Q: The target is an anti-sigma regulatory factor, a Ser/Thr protein kinase from Streptomyces.

Target sequence: MHRRTGRTDLSSGAAAPPSSAAEARSRIRRLLSSRLGRSDDDLCKDVRVTDILLVTSELCSNALAHGGGIAAFRARFEEGGLALDVADHSFRLPVTRAESSPHLAPGGYGWRLIHRLAGRASVTLCSDGKVVSVWMPLRRPPAESLEASA

Starting minibinder: MSKRREFLEALEELVEEGIMTREEQREVIRRVAAPGGKFIIHIEFPKEEGRRPKVFIGPFPPRNEEEFREYLRAAEEDEEFIDYEELLRRRRR

A model of the two together, with the target as the first chain:
Amino acid sequence: MHRRTGRTDLSSGAAAPPSSAAEARSRIRRLLSSRLGRSDDDLCKDVRVTDILLVTSELCSNALAHGGGIAAFRARFEEGGLALDVADHSFRLPVTRAESSPHLAPGGYGWRLIHRLAGRASVTLCSDGKVVSVWMPLRRPPAESLEASA
Amino acid sequence: MSKRREFLEALEELVEEGIMTREEQREVIRRVAAPGGKFIIHIEFPKEEGRRPKVFIGPFPPRNEEEFREYLRAAEEDEEFIDYEELLRRRRR
């Protein structure tokens, strides 16, 4: 997938939904960097950050591949973590994959991974599609657990 | 129309996967068919192994975040499917 093709223009005016999982990850990375006061290099060493980015990728990839696009994308800090909402135009949930389904199909890791990594997960169906919502824990162990500060 | 057909097919998939019961499916269909009906189906996936997803079916979507949180809080106190109108109907006759 070419990262530059299909990217949402960052012109001022509106926070358009990301056009790719890579763009979504970039937005989340910047949000976390700002909130946690850390560089990108430090962020990539935190397993909770990598879990958030992985879930972000899975949510957005599902919407793009199977949901007819990302209709809305929201991230907000709440109560010890990060809440992510991804809306698309489909009523179908990735949870319809059973344990016996191929794990290597496109999107095959999607829901099982999301459910395993998220602290809370839900789906809301409405008249024009769905919203997949997760809350990712960000309450960290004390700072001494983030690479030895020496 | 095509959008409604997709919705009904999605409900059938939820039943086949054990996320939604057939009774819940019938209730959703009845509410969607109601005149002027708006619907919201909210499905929570518990972390606890062995717990079924919680399905909420509302005839009126919440108008603000406070109302939505009250709806979810009430659902957390019941371990199974919660429907506001159904809860009222389950009161002793």
């Amino acid at each position: 997938m070419h990262r530059r093709t299909g990217r949402t223009d960052l012109s001022s005016g509106a926070a358009a939904p990301p056009s790719s999982a890579a763009e979504a990850r970039s937005r989340i990375r910047r949000l976390l960097s700002s909130r946690l006061g850390r560089s990108d290099d430090d962020l990539c060493k935190d397993v909770r950050v990598t879990d958030i980015l992985l879930v972000t990728s899975e949510l957005c990839s599902n919407a793009l591949a199977h949901g007819g696009g990302i209709a809305a994308f929201r991230a907000r800090f709440e109560e010890g973590g990060l809440a992510l909402d991804v809306a698309d135009h489909s009523f179908r949930l990735p949870v319809t994959r059973a344990e016996s389904s191929p794990h290597l199909a496109p999107g095959g890791y999607g829901w099982r991974l999301i459910h395993r990594l998220a602290g809370r997960a839900s789906v809301t169906l409405c008249s024009d599609g769905k919203v997949v919502s997760v809350w990712m824990p960000l309450r960290r162990p004390p700072a001494e657990s983030l690479e030895a500060s020496a | 129309m095509s959008k409604r057909r997709e919705f009904l097919e999605a409900l059938e998939e939820l039943v086949e996967e054990g996320i939604m019961t057939r009774e819940e499916q019938r209730e959703v269909i009845r509410r969607v068919a109601a005149p002027g009906g708006k619907f919201i189906i909210h499905i929570e996936f518990p972390k606890e192994e062995g717990r079924r997803p919680k399905v909420f079916i509302g005839p009126f979507p919440p108008r603000n975040e406070e109302e939505f949180r009250e709806y979810l809080r009430a659902a957390e106190e019941d371990e199974e499917f919660i429907d506001y109108e159904e809860l009222l109907r389950r009161r002793r006759r």

How does this design sit on the target?

A: Every structure and outcome here is a prediction, with no binding measurements behind it. The binder's first strand pairs with a target strand, its I41, I43 and F45 making backbone hydrogen bonds to target L125, V123 and A121. The F45 ring nestles among target L93, V95, W111 and V123, and binder K47 reaches the backbone of target H115, R116 and A118. Meanwhile, the binder's first helix lies across the target loop carrying F91 and R92.

Q: The first round combines F45->L in that strand with K47->Y in the following loop. What happens?

A: Predicted affinity decreases sharply. Leucine keeps the backbone bonds and still touches target W111, but no longer reaches L93, V95 or V123. Tyrosine trades lysine's hydrogen bonds for others to the backbone of target G119 and R120, and the binder shifts. Either reduced hydrophobic filling or the lost lysine bonds could be responsible.

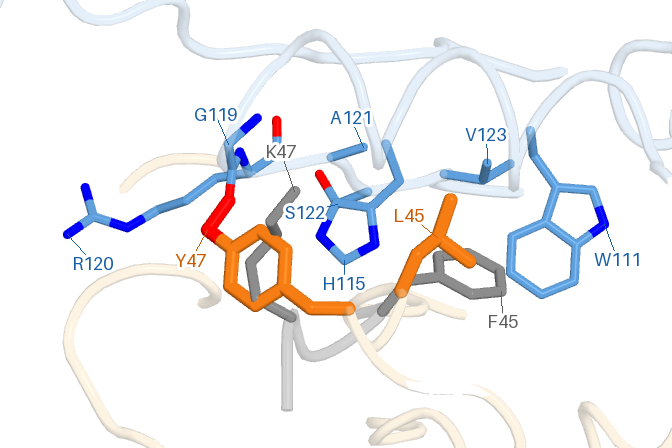
Binder edits F45->L and K47->Y, with old side chains gray and new ones orange, near target W111, H115, G119 and V123 in blue. These views use one predicted model apiece and draw its polar contacts as dashes; the text goes by what most predictions agree on, which may be fewer bonds.

Q: What about E17->Q, in the first helix?

A: It is predicted to be harmless, without earning a place in the parent sequence. Glutamate rests against target T96, whereas glutamine only grazes V95. The salt bridge from binder E9 to target R92 also disappears, so neither lost contact seems essential.

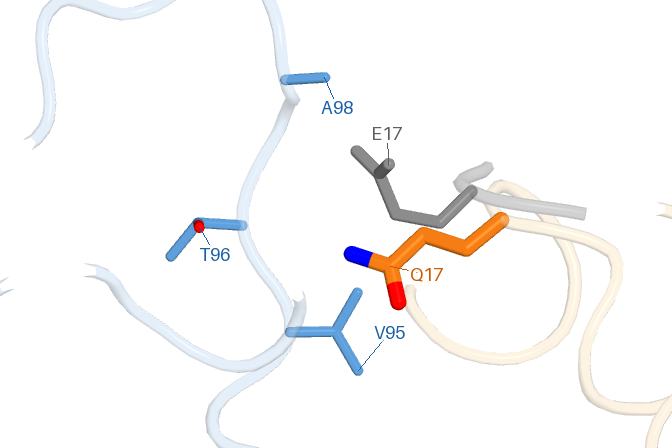
Binder edit E17->Q beside target V95, T96 and A98.

Q: And K3->R, near the start of that helix?

A: The design ranks higher and becomes the parent sequence. Like lysine, arginine leans on target F91 and bonds to the H89 backbone, but its broad, forked tip also reaches the backbone of target D128. That may help, although the binder also repositions, adding contacts such as its F81 against target S127.

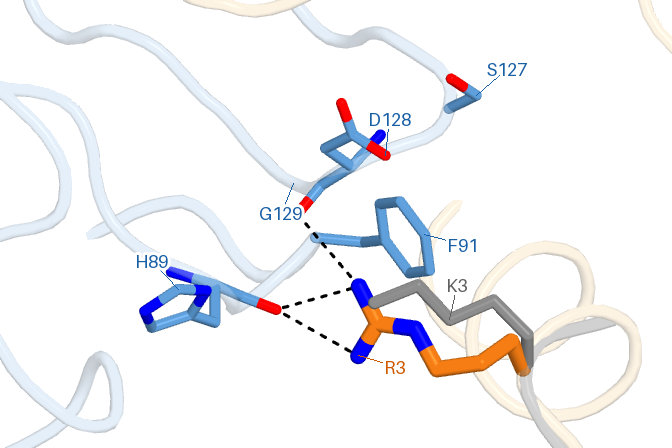
Binder edit K3->R with target H89, F91 and D128.

Q: With R3 in place, how does F7->M in the same helix fare?

A: Predicted affinity hardly moves, so F7 stays. Flexible methionine lies against target F91 as phenylalanine does, suggesting that this contact needs no aromatic partner. Elsewhere, binder F39 picks up target C126 and S127, while binder I40, F81 and Y84 lose contacts.

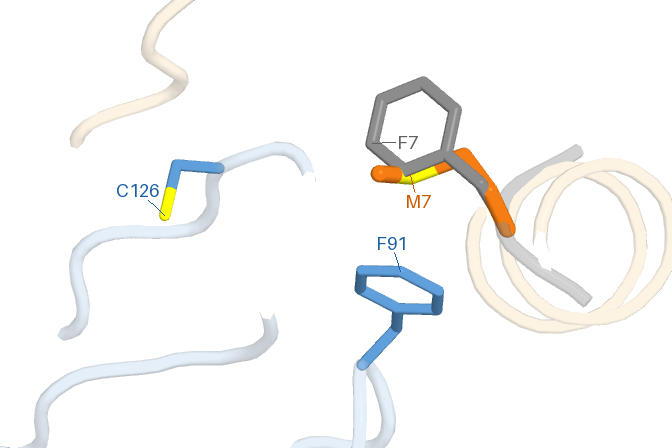
Binder edit F7->M near target F91 and C126.

Q: What comes of F7->L together with F68->Y in the third helix?

A: This is a better predicted binder, and both edits enter the parent sequence. Leucine maintains the nonpolar contact with target F91, while binder position 68 has no lasting contact with either ring. In the adjusted pose, binder F39 settles against target L125, C126 and S127, though binder R3 loses its bond to target D128. Neither edit appears alone, so the credit cannot be divided.

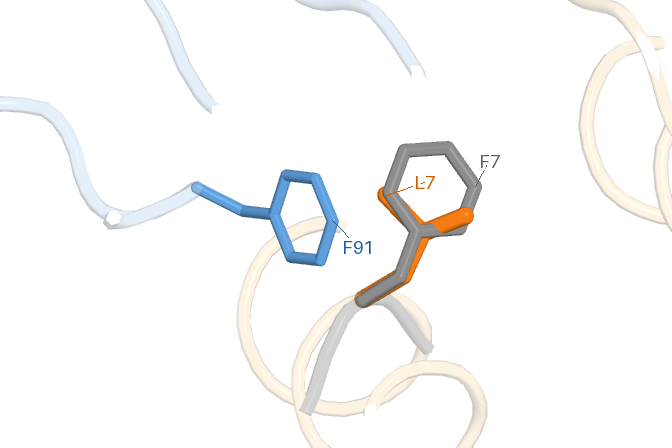
Binder edit F7->L next to target F91.

Q: The next round pairs F45->Y in the strand with E76->I in a loop. How does it rank?

A: Lower, and neither edit is kept. Tyrosine still meets target W111 and V123, but loses L93 and the backbone bond to target H115. Binder position 76 makes no consistent contact before or after. Plausibly, the added hydroxyl fits poorly in a largely hydrophobic site, though this pair cannot establish that.

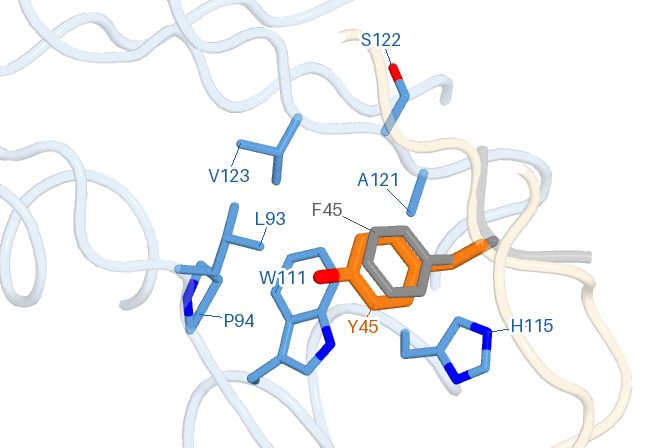
Binder edit F45->Y among target L93, W111, H115 and V123.

Q: What does the loop edit D83->F do?

A: The ranking is essentially unchanged, and the parent sequence stands. Aspartate has no regular partner, while phenylalanine lies against target R74 and D85 as the binder shifts. Placing a greasy ring against these charged residues apparently offers little.

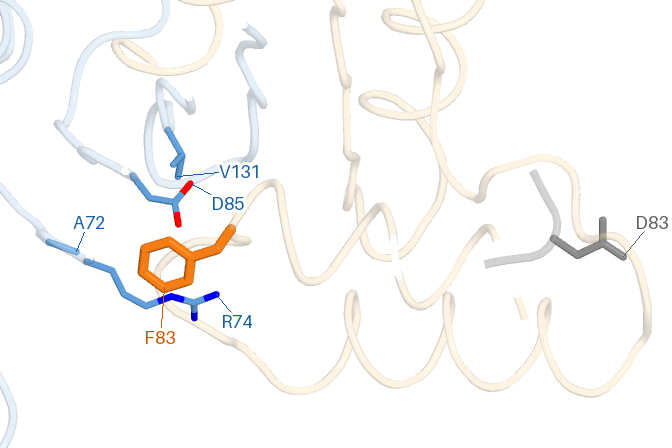
Binder edit D83->F near target R74 and D85, with the old binder overlaid on the new pose.

Q: And L72->Y, in the third helix?

A: It is predicted to be harmless but is not carried forward. Neither leucine nor the larger, more polar tyrosine steadily engages the target, which fits the lack of effect.

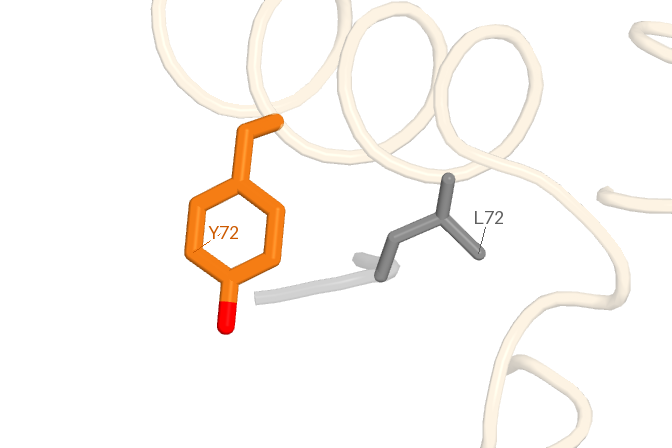
Binder edit L72->Y, with the old binder overlaid on the new pose and no target residue near enough to draw.

Q: Back in the first helix, what follows from A10->M?

A: A far poorer predicted binder, so alanine remains. Its small methyl group sits against target F91 and R92, whereas methionine contacts target L125 instead. The binder moves, breaking its E13 salt bridge to target R92 and parting its E17 and F45 from target T96 and L93, respectively. The likely reading is that the helix lies too close to the target loop to accommodate a long side chain here.

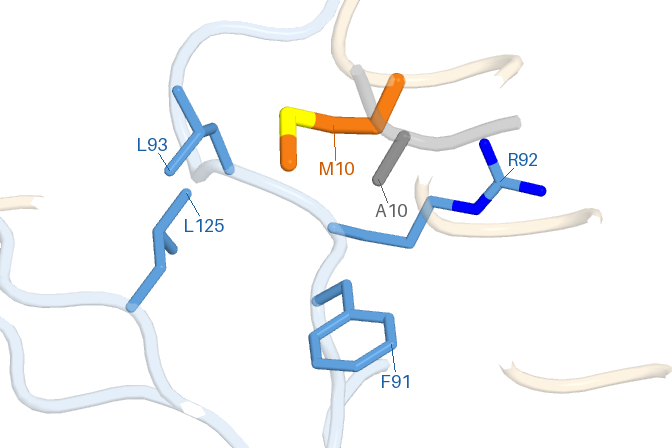
Binder edit A10->M with target F91, R92, L93 and L125.

Q: How about E77->A, in a loop?

A: Predicted affinity holds about level, and the edit is set aside. The pose changes, but neither residue has a stable contact with the target, so this negative charge seems to matter little.

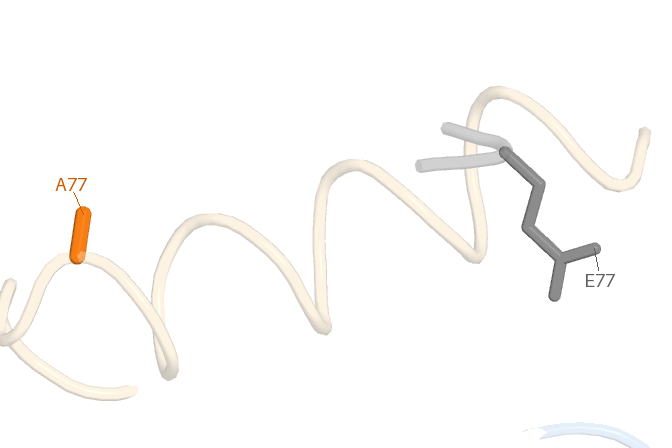
Binder edit E77->A, with the old binder superimposed on the new pose and no target residue within drawing range.

Q: What if F45->Y comes with D83->F?

A: The pair is predicted to be harmful and is dropped. Tyrosine again gives up target L93 and the bond to H115, while binder F83 this time finds no steady partner. Because D83->F alone is neutral, suspicion falls on the tyrosine. Binder I43 now touches target L93, apparently without making up the loss.

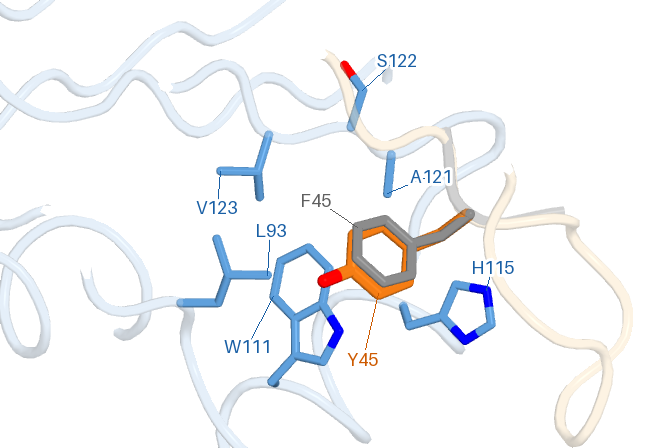
Binder edit F45->Y beside target L93, W111, H115 and A121.

Q: Another round joins H42->M in the strand with K47->E in the loop beyond. What is the result?

A: Predicted affinity decreases, leaving the parent sequence in place. Methionine loses histidine's hydrogen bond to target T124 and merely brushes the strand. Glutamate only skims target G119 and, unlike lysine, cannot donate hydrogen bonds to the backbone carbonyls of target H115, R116 and A118. A salt bridge forms between binder E49 and target R116 but does not rescue the design. Either edit could account for the drop.

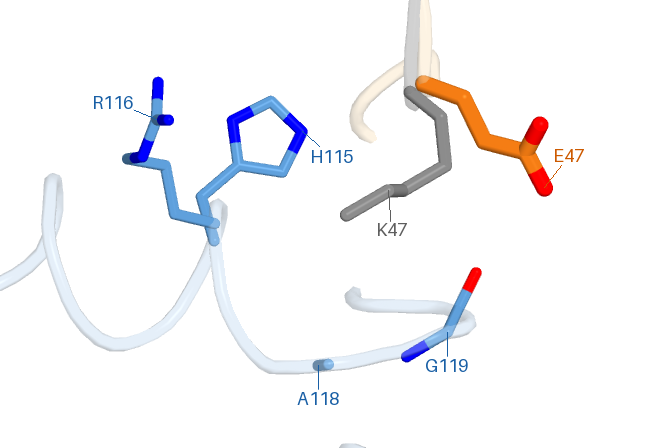
Binder edit K47->E near target H115, R116, A118 and G119.

Q: And L72->Y combined with D83->F?

A: They rank about even with the parent sequence, as each does alone, and are not adopted. Neither aromatic ring holds a contact with the target here, just like the residues they replace.

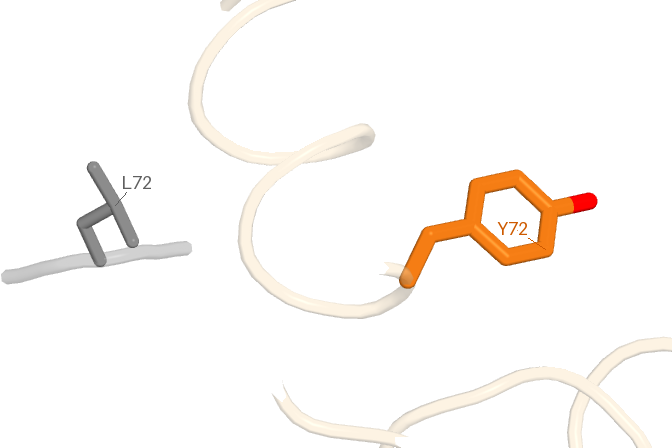
Binder edit L72->Y, with the old binder laid over the new pose and no target residue close enough to show.

Q: What happens with E13->L in the first helix?

A: The design is neither a better nor a poorer predicted binder, so E13 stays. Glutamate forms a salt bridge with target R92 and a hydrogen bond with T96, while leucine only rests against R92. The contacts do not explain why that loss is tolerated, though such polar bonds often gain little over bonding with water.

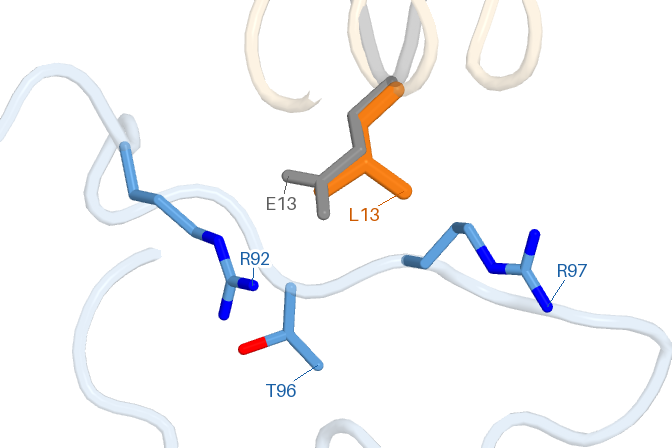
Binder edit E13->L beside target R92, T96 and R97.

Q: How do H42->N and F45->Y, both in the strand, work out?

A: The design ranks lower, and the parent sequence is retained. Asparagine preserves the hydrogen bond to target T124, while tyrosine once more loses target L93 and the H115 bond. Binder E17 also swaps target T96 for a salt bridge with R97. F45->Y is never isolated, but the same losses alongside different companions make it the likely cause.

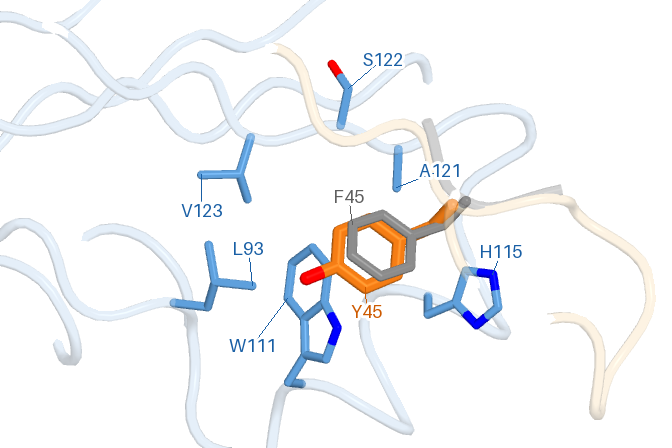
Binder edit F45->Y with target L93, W111, H115 and V123.

Q: Which design comes out best overall?

A: The one carrying K3->R, F7->L and F68->Y. It ranks higher than the start, and its interface is predicted with confidence.

Final sequence: MSRRRELLEALEELVEEGIMTREEQREVIRRVAAPGGKFIIHIEFPKEEGRRPKVFIGPFPPRNEEEYREYLRAAEEDEEFIDYEELLRRRRR

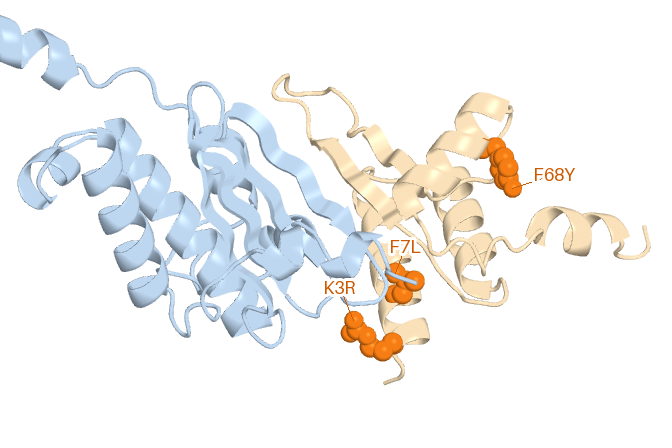
The whole final complex, with the target pale blue, the binder pale orange and the side chains from K3->R, F7->L and F68->Y as orange spheres.

Q: So what does this target want from a binder?

A: The predictions favor a strand paired to the target through binder I41, I43 and F45, with binder F39 covering target L125 to S127. Binder position 45 appears to want phenylalanine, a large nonpolar ring spanning target L93, W111 and V123. Hydrogen-bonding side chains at binder H42 and K47 look worth keeping, although they change only alongside other edits.

Along the binder's first helix, the predictions favor arginine at 3, a hydrophobic residue at 7 and little alanine at 10, all against target F91. Leucine at 7 comes out ahead in company with Y68. Binder positions 13 and 17 are more forgiving, and the edits at 72, 77 and 83 bring no predicted gain. The changes to avoid are a long side chain at binder position 10 and, judging from paired edits, leucine or tyrosine at 45 and loss of the lysine at 47.